The target is a four-helix bundle protein from Anaerolineae: MAKGDELEDRLIDFAVAVLDLCDKLPPTAAGRHVEDQLLRSGTAPAPHYSEARSAESKRDFVHKLRLALKEMNESKVWLKIVVRRNMAPVDEASALLTESQELARILYASIQTTQGRRPNSSDH

The starting binder is a nanobody, numbered sequentially along its chain: QVQLQESGGGLVQAGGSLRLSCAASGSISSFHSMDWDRQAPGKQRELVATISNRGYTKYADSVKGRFTISRDNAKNTVYLQMNSLKPEDTAVYYCNALELGGGGETIRYWGQGTQVTVSS

In silico complex, binder last:
């Protein structure tokens, strides 16, 4: 399996899980606001990562990874809000929050590896 | 651009029924969700009902059990069946749709609205 395939698949699965979670947000102004933001931020990392895999330079690769990381970090904030306001089933929202944290760590480590730093984790 | 056109509004006595329609100029199966909102004079617009592209439906508490949202993908139309209407349901009703763009962008399209008036 190619190195980027596993991460791309996880980012796609994350995007799908965000779509499913948003169906369960409450039909209120607050729920609509969170849905609009989380749909955008949660579905953007996968295409940014896919574009990074086709980057023509290391600088371009890192730039696109930073875009993916930025969107993943925003998704974490919205997912924390969902959990704290009990806006969706707690087990589903909490599992997705945990995955967002793991994906953010992986994206950060990939940036550091590309820039010649040794990541603290053993993830590939 | 997607255009949404509401129809079916009008004057009805309390306890009556109306069915609103929202016709889209493009395929409604491509939207993440379609909603009905309403705005009474001097009040903020409020979400009334949502239907997702998977058929998941949600309703504001004030209309649960009286209103039903549905869709017909072949006709590119979303409906709001409104039963047991009350004077408090008097408002302009707006259809709207949420589209996910490439790169995770979101766009919400709005219709121009249709007036519903419920007389006591």
């Amino acid at each position: 399996m190619a190195k980027g395939d596993e991460l791309e698949d996880r980012l796609i699965d994350f995007a799908v899980a965000v779509l499913d979670l948003c169906d369960k947000l409450p039909p209120t102004a607050a729920g609509r606001h969170v849905e609009d933001q989380l749909l955008r931020s949660g579905t953007a990392p996968a295409p940014h990562y896919s574009e990074a895999r086709s980057a023509e330079s290391k600088r371009d690769f890192v730039h696109k990874l930073r875009l993916a990381l930025k969107e993943m970090n925003e998704s974490k904030v919205w997912l924390k809000i969902v959990v704290r306001r009990n806006m969706a089933p707690v087990d589903e929202a909490s599992a997705l929050l945990t995955e967002s944290q793991e994906l953010a760590r992986i994206l950060y480590a990939s940036i550091q590896t590309t820039q010649g730093r040794r990541p603290n984790s053993s993830d590939h | 651009q997607v255009q949404l056109q509401e129809s079916g509004g009008g004057l009805v006595q309390a306890g009556g029924s109306l069915r609103l329609s929202c016709a889209a100029s493009g395929s409604i199966s491509s939207f993440h969700s379609m909603d009905w909102d309403r705005q009474a004079p001097g009040k903020q617009r409020e979400l009334v009902a949502t239907i997702s592209n998977r058929g998941y439906t949600k309703y504001a508490d004030s209309v649960k059990g009286r209103f039903t949202i549905s869709r017909d993908n072949a006709k590119n139309t979303v409906y709001l069946q409104m039963n047991s209407l009350k004077p408090e349901d008097t408002a302009v009703y707006y259809c709207n749709a949420l589209e996910l763009g490439g790169g995770g962008e979101t766009i919400r399209y709005w219709g121009q609205g249709t007036q519903v008036t419920v007389s006591s």

The site is mostly helical and rich in charge. At the start, the binder's Arg54 pairs with the target's Asp20 and Asp23, its Asp35 and Asp37 with Arg32, and its Arg108 with Asp36. The binder's CDR3 loop also lies against the target's Leu39 and Arg40.

All structures and outcomes here come from computation, not measurement. Each variant is made from the working design, the best so far, and compared with it. Changes always refer to the binder.

Q: Is it true that E105Q would leave predicted binding unaffected?

A: Yes, essentially. Glu105 in CDR3 only grazes the target's Arg40, and glutamine does the same. With no salt bridge to lose, the negative charge seems dispensable. Glu105 stays.

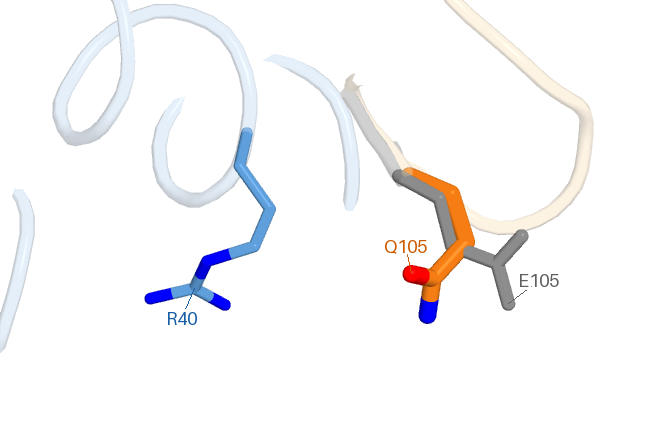
E105Q beside the target's Arg40, with the old side chain gray, the new one orange and target residues blue. These views use one predicted model apiece and draw its polar contacts as dashes; the text follows the consensus of the predictions, so the two can differ.

Q: Does Y56D leave predicted binding intact?

A: No, it impairs it. Tyr56 in CDR2 rests against the target's Asp23 and Lys24. Aspartate gives up that packing and puts a negative charge near Asp23, where repulsion probably adds to the cost. The change is dropped.

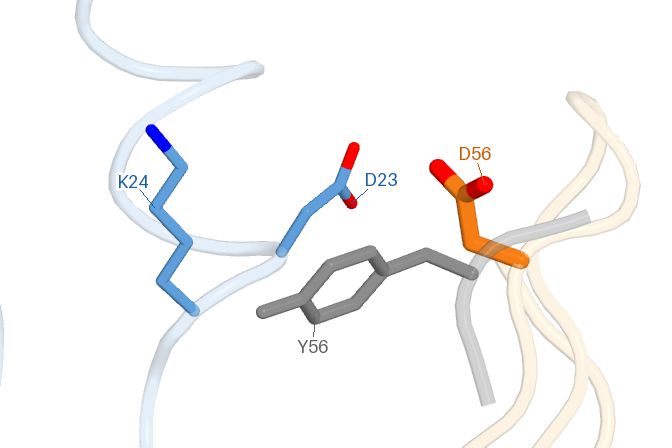
Y56D with the target's Asp23 and Lys24.

Q: I need predicted binding at least as good as the working design's. Does G104A clear that bar?

A: Yes, it roughly matches it. Gly104 in CDR3 brushes the target's Leu39, Arg40, Thr43 and Ala44. Alanine settles its methyl group against Ala44, but this brings no clear benefit, so glycine remains.

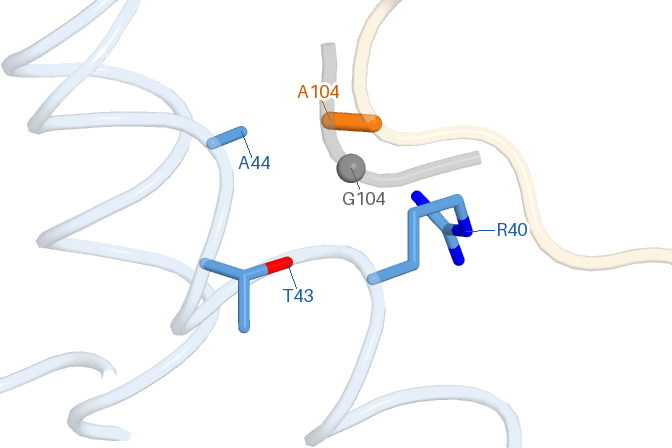
G104A with the target's Arg40, Thr43 and Ala44.

Q: Is G103P a gain, a loss or neutral for predicted binding?

A: A gain. Gly103 in CDR3 makes only glancing contact with the target's Ala44 and Pro47, whereas proline packs against both and against His48. Its ring supplies nonpolar surface and restricts the backbone, which may steady this glycine-rich loop. G103P joins the working design.

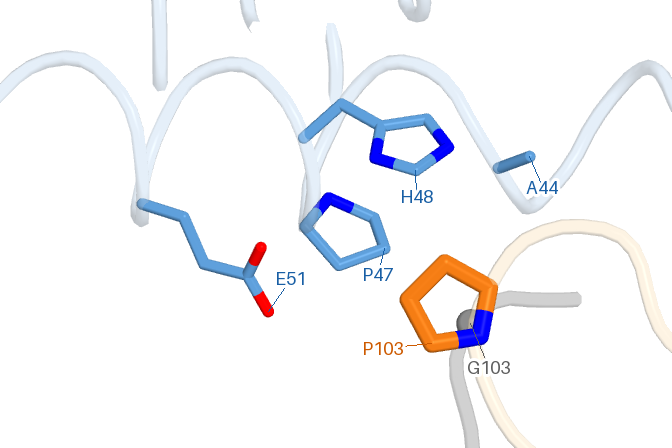
G103P with the target's Ala44, Pro47, His48 and Glu51.

Q: With Pro103 in place, would G104A leave predicted binding unaffected?

A: No, binding is expected to drop. Glycine and alanine alike only skim the target's Arg40, Ala44 and Glu71. However, the binder's Pro103 loses its packing on Ala44 and His48, and its Thr106 comes away from the target's Leu39. A methyl group tolerated earlier may not fit the loop shape that proline favors. Gly104 is kept.

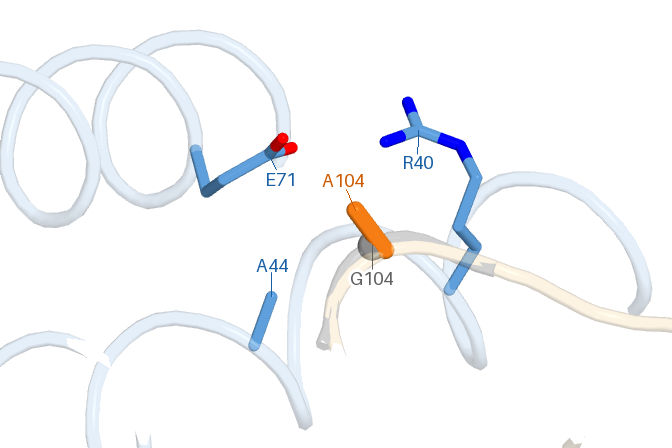
G104A with the target's Arg40, Ala44 and Glu71.

Q: Does modelled binding survive N96R intact?

A: No, it is severely impaired. Asn96, at the base of CDR3, lies at the edge of contact with the target's Arg32. The variant cannot be placed on the target reliably, so its contacts are unknown. A long, positive side chain could plausibly crowd and repel Arg32. The change is discarded.

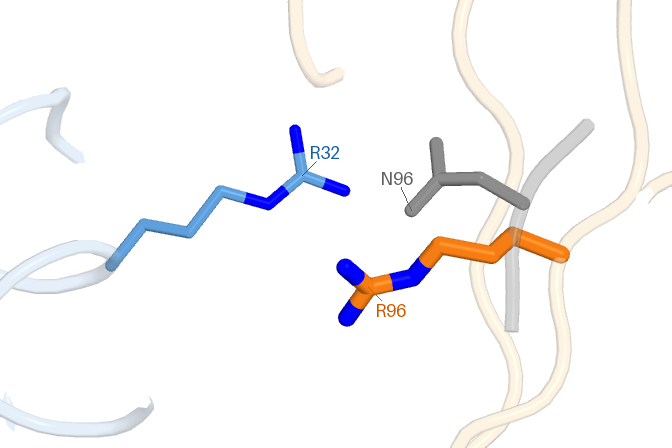
N96R with the target's Arg32.

Q: Does T106I at least match the working design in predicted binding?

A: Yes, and it surpasses it. Thr106 in CDR3 packs against the target's Leu39 and Arg40, and isoleucine against Asp36 and Arg40. Charged residues have carbon stems too, which a larger nonpolar side chain may cover better. Elsewhere, the binder's Lys58 gains a hydrogen bond to the target's Cys22 backbone and a salt bridge with Glu35. T106I is carried forward.

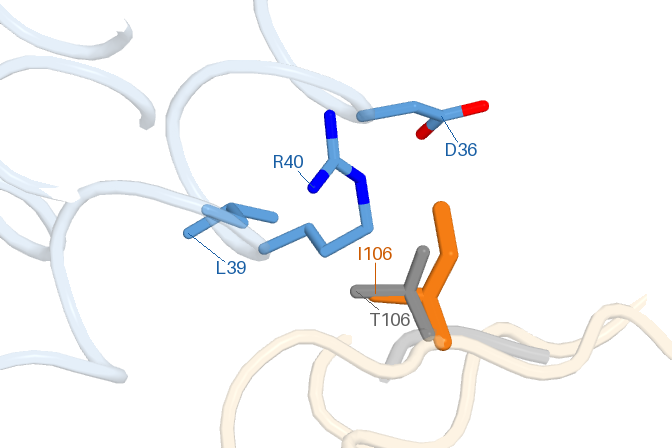
T106I with the target's Asp36, Leu39 and Arg40.

Q: How should S52A be labelled for predicted binding: gain, loss or neutral?

A: Neutral. Ser52 in CDR2 hardly reaches the target's Asp23, and alanine has no consistent contact with the target. The hydroxyl appears to contribute little. The working design is unchanged.

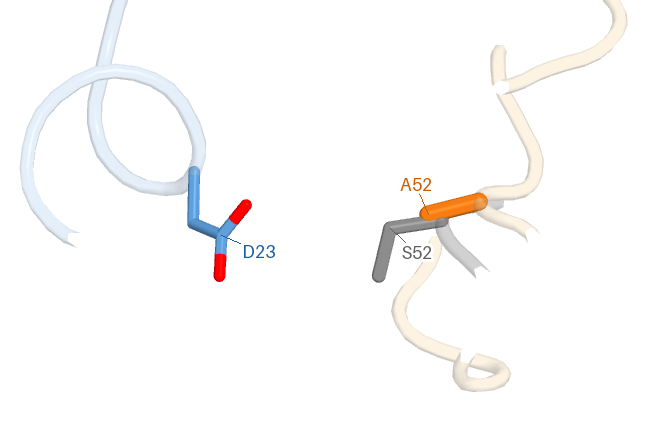
S52A with the target's Asp23.

Q: Is it true that P103G would make no difference to predicted binding?

A: No, it would fall sharply. Proline's packing on the target's Ala44, Pro47 and His48 gives way to faint contact with Arg40, Ala44 and Pro47. The salt bridge from the binder's Lys58 to the target's Glu35 also goes. This supports the idea that the ring helps seat CDR3, and Pro103 stays.

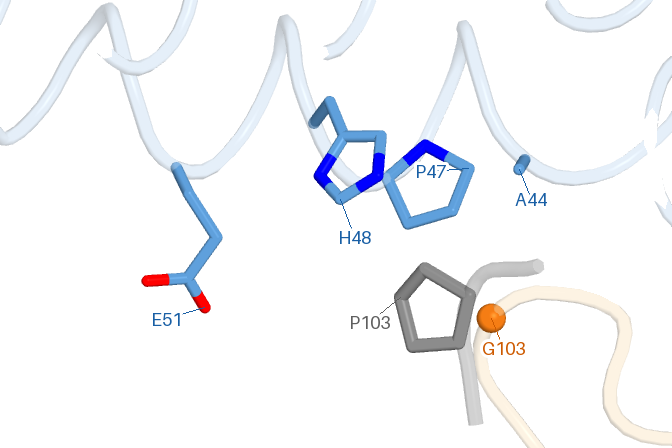
P103G with the target's Ala44, Pro47, His48 and Glu51.

Q: Does H32L preserve predicted binding?

A: Yes, it is essentially untouched. His32 in CDR1 rests on the target's Leu39. Leucine keeps that contact and adds Leu19, a natural nonpolar match, while the binder's Leu100 picks up the target's Thr43. But the binder's Lys58 loses its links to Cys22 and Glu35, and its Pro103 leaves Ala44. The gains and losses may cancel. His32 is retained.

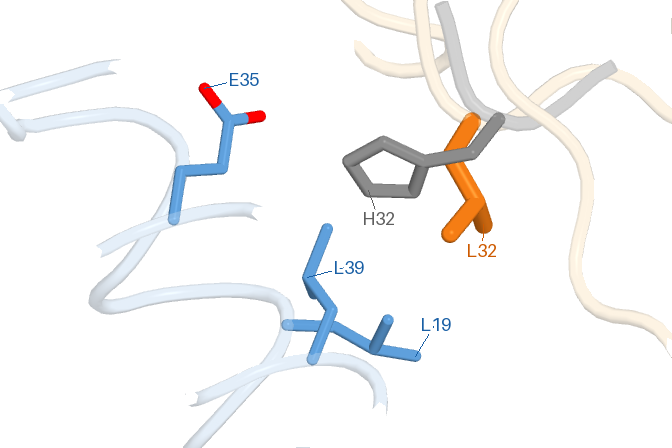
H32L with the target's Leu19, Glu35 and Leu39.

Q: The bar is the working design's predicted binding. Does I106N clear it?

A: No, it falls far short. Asparagine still packs on the target's Arg40, but replaces isoleucine's packing on Asp36 with a hydrogen bond to that residue's backbone. The binder's Lys58 also lets go of the target's Cys22 and Glu35. Taken with the threonine result, this suggests that nonpolar bulk is worth more here than a polar group. Ile106 stays.

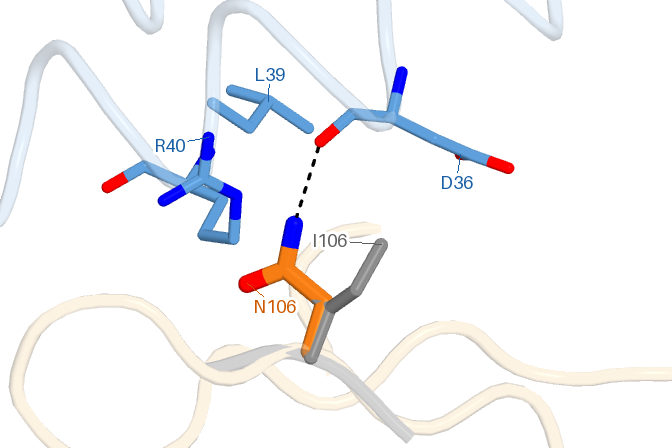
I106N with the target's Asp36, Leu39 and Arg40.

Q: Does R108Q count as a gain, a loss or neutral in modelled binding?

A: A large loss. Arg108 in CDR3 forms a salt bridge with the target's Asp36 and packs against Arg32 despite their shared charge. Glutamine, shorter and uncharged, keeps no stable contact, and the binder's Pro103 slips off the target's Ala44. Relieving the like-charge pairing apparently cannot repay what is lost. The change is not kept.

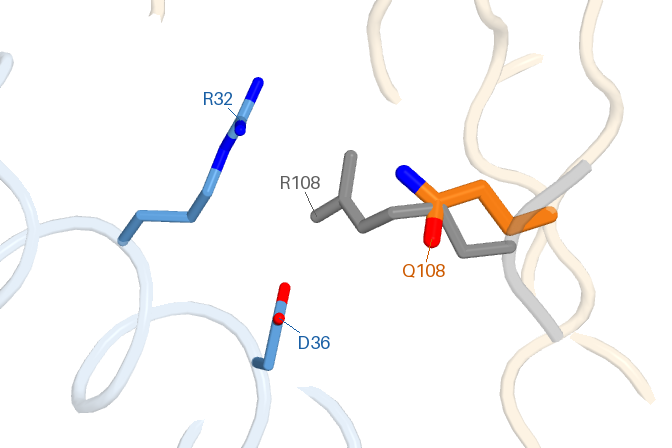
R108Q with the target's Arg32 and Asp36.

Q: Would N96Y leave predicted binding unaffected?

A: No, it would drop steeply. Asparagine just grazes the target's Arg32, and tyrosine does little more, brushing Arg32 and Asp36. The binder's Leu98 gains packing on the target's Leu39, but its Arg108 stops packing on Arg32 and its Lys58 loses Cys22 and Glu35. Since both arginine and uncharged tyrosine fare badly, size may be the shared problem. Asn96 remains.

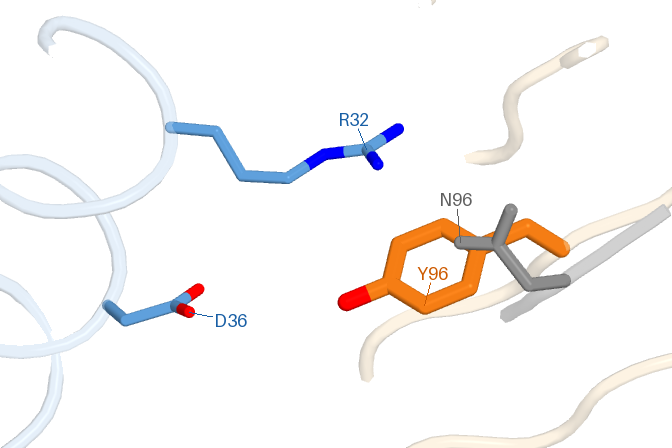
N96Y with the target's Arg32 and Asp36.

Q: Does R108G leave predicted binding intact?

A: No, it impairs it greatly. Glycine has no side chain to replace the salt bridge with the target's Asp36 or the packing on Arg32. No dependable arrangement of the complex emerges, so new contacts cannot be described. As with glutamine, the result suggests that Arg108 is an anchor, and it stays.

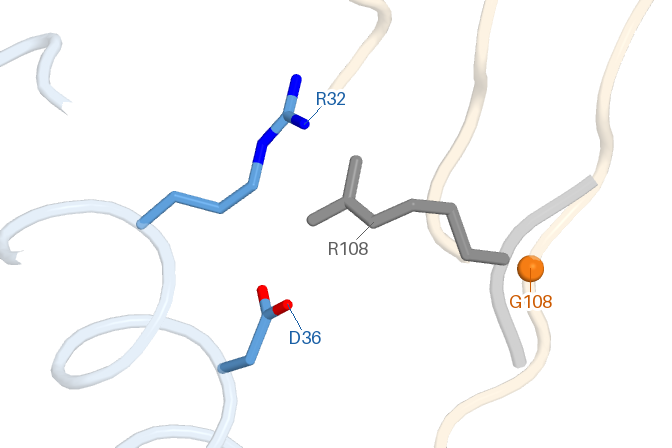
R108G, laid onto the earlier design's pose, with the target's Arg32 and Asp36.

Q: I need a variant predicted to bind at least as well as the working design. Does Y56I qualify?

A: Yes, and it does better. Tyrosine and isoleucine both pack on the target's Asp23, so the local contact does not explain the gain. Farther away, the binder's Leu98 now packs on the target's Asp36 and its Gly104 backbone hydrogen-bonds to Arg40, although its Lys58 loses the salt bridge with Glu35. A more compact side chain that still avoids aspartate's charge may let the binder settle differently. Y56I enters the working design.

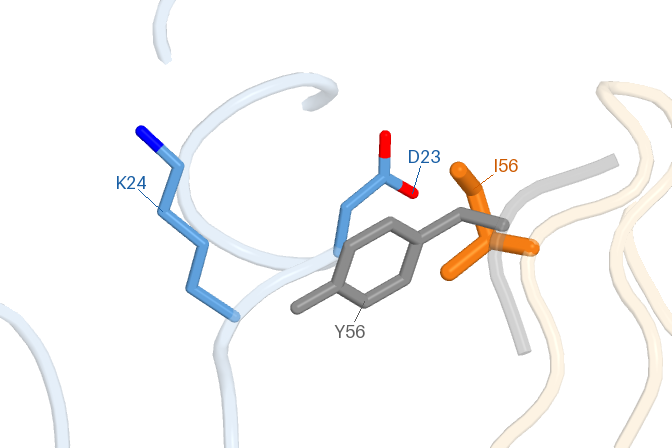
Y56I with the target's Asp23 and Lys24.

Q: With Ile56 in place, is P103G a predicted gain, loss or neutral change?

A: A loss. Glycine again trades packing on the target's Ala44, Pro47 and His48 for light contact, here with Ala44 and Pro47. The binder's Gly104 loses its backbone hydrogen bond to the target's Arg40, and the framework's Arg45 comes near the like-charged target Arg32. Proline may be positioning its neighbor as well as packing, and it is retained.

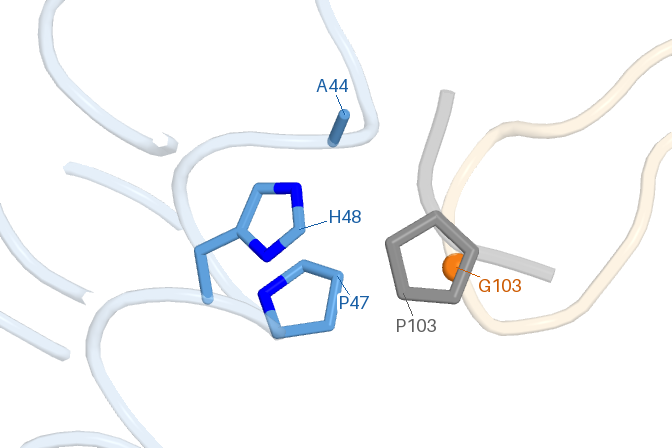
P103G with the target's Ala44, Pro47 and His48.

Q: Is it true that G104D would leave predicted binding as it is?

A: No, it would weaken. The backbone of Gly104 hydrogen-bonds to the target's Arg40. Aspartate instead bonds to His48 and presses against Glu71, bringing two negative charges together. Repulsion may contribute, but alanine also did worse beside Pro103, so this loop shape may simply favor glycine. Gly104 stays.

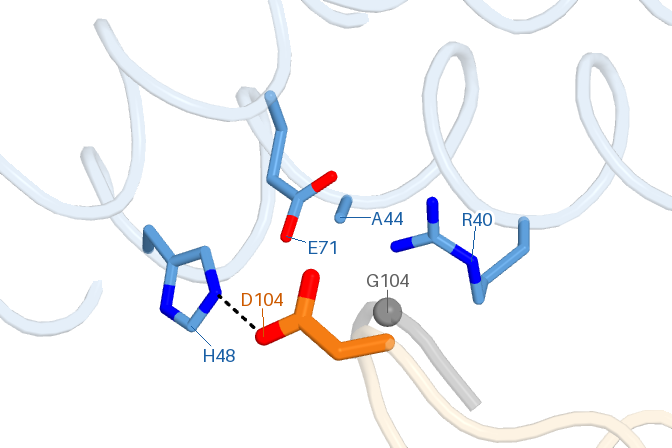
G104D with the target's Arg40, Ala44, His48 and Glu71.

The best design overall carries G103P/T106I/Y56I. It is predicted to bind far better than the start, with a confidently modelled interface.

Its sequence is: QVQLQESGGGLVQAGGSLRLSCAASGSISSFHSMDWDRQAPGKQRELVATISNRGITKYADSVKGRFTISRDNAKNTVYLQMNSLKPEDTAVYYCNALELGGPGEIIRYWGQGTQVTVSS

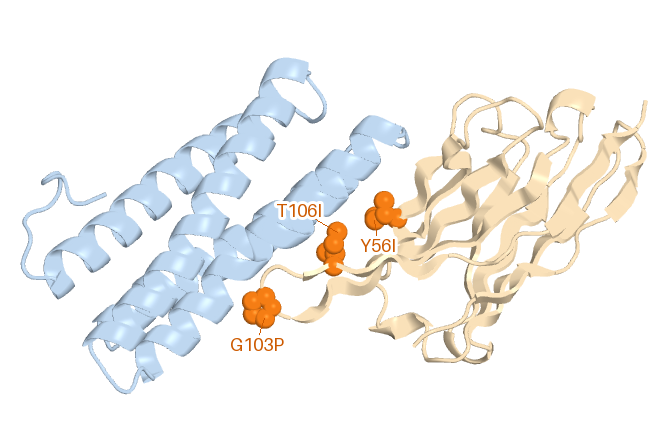
The whole final complex, with the target pale blue, the binder pale orange and the side chains that differ from the start as orange spheres.

Against this target, the predictions favor charged anchors combined with compact nonpolar packing. In the binder's CDR3, they favor proline at 103 against the target's Ala44, Pro47 and His48, followed by glycine at 104, whose backbone bonds to Arg40. Position 106 does best with isoleucine against Asp36 and Arg40, and 108 with arginine, pairing with Asp36 and resting on Arg32. In CDR2, isoleucine at 56 suits the surface of the target's Asp23.

The binder's Asp35 and Asp37 keep their salt bridges with the target's Arg32, as does its Arg54 with Asp20 and Asp23, and its Lys58 bonds to the backbone of Cys22, Asp23 and Leu25. These positions were never varied, so their importance is inferred from contacts alone. Binder positions 32, 52 and 105 each tolerate the one change tried.

The predictions argue against bulky side chains at 96, a negative charge at 56, glycine at 103, a side chain at 104 once Pro103 is present, a small polar residue at 106, and giving up Arg108.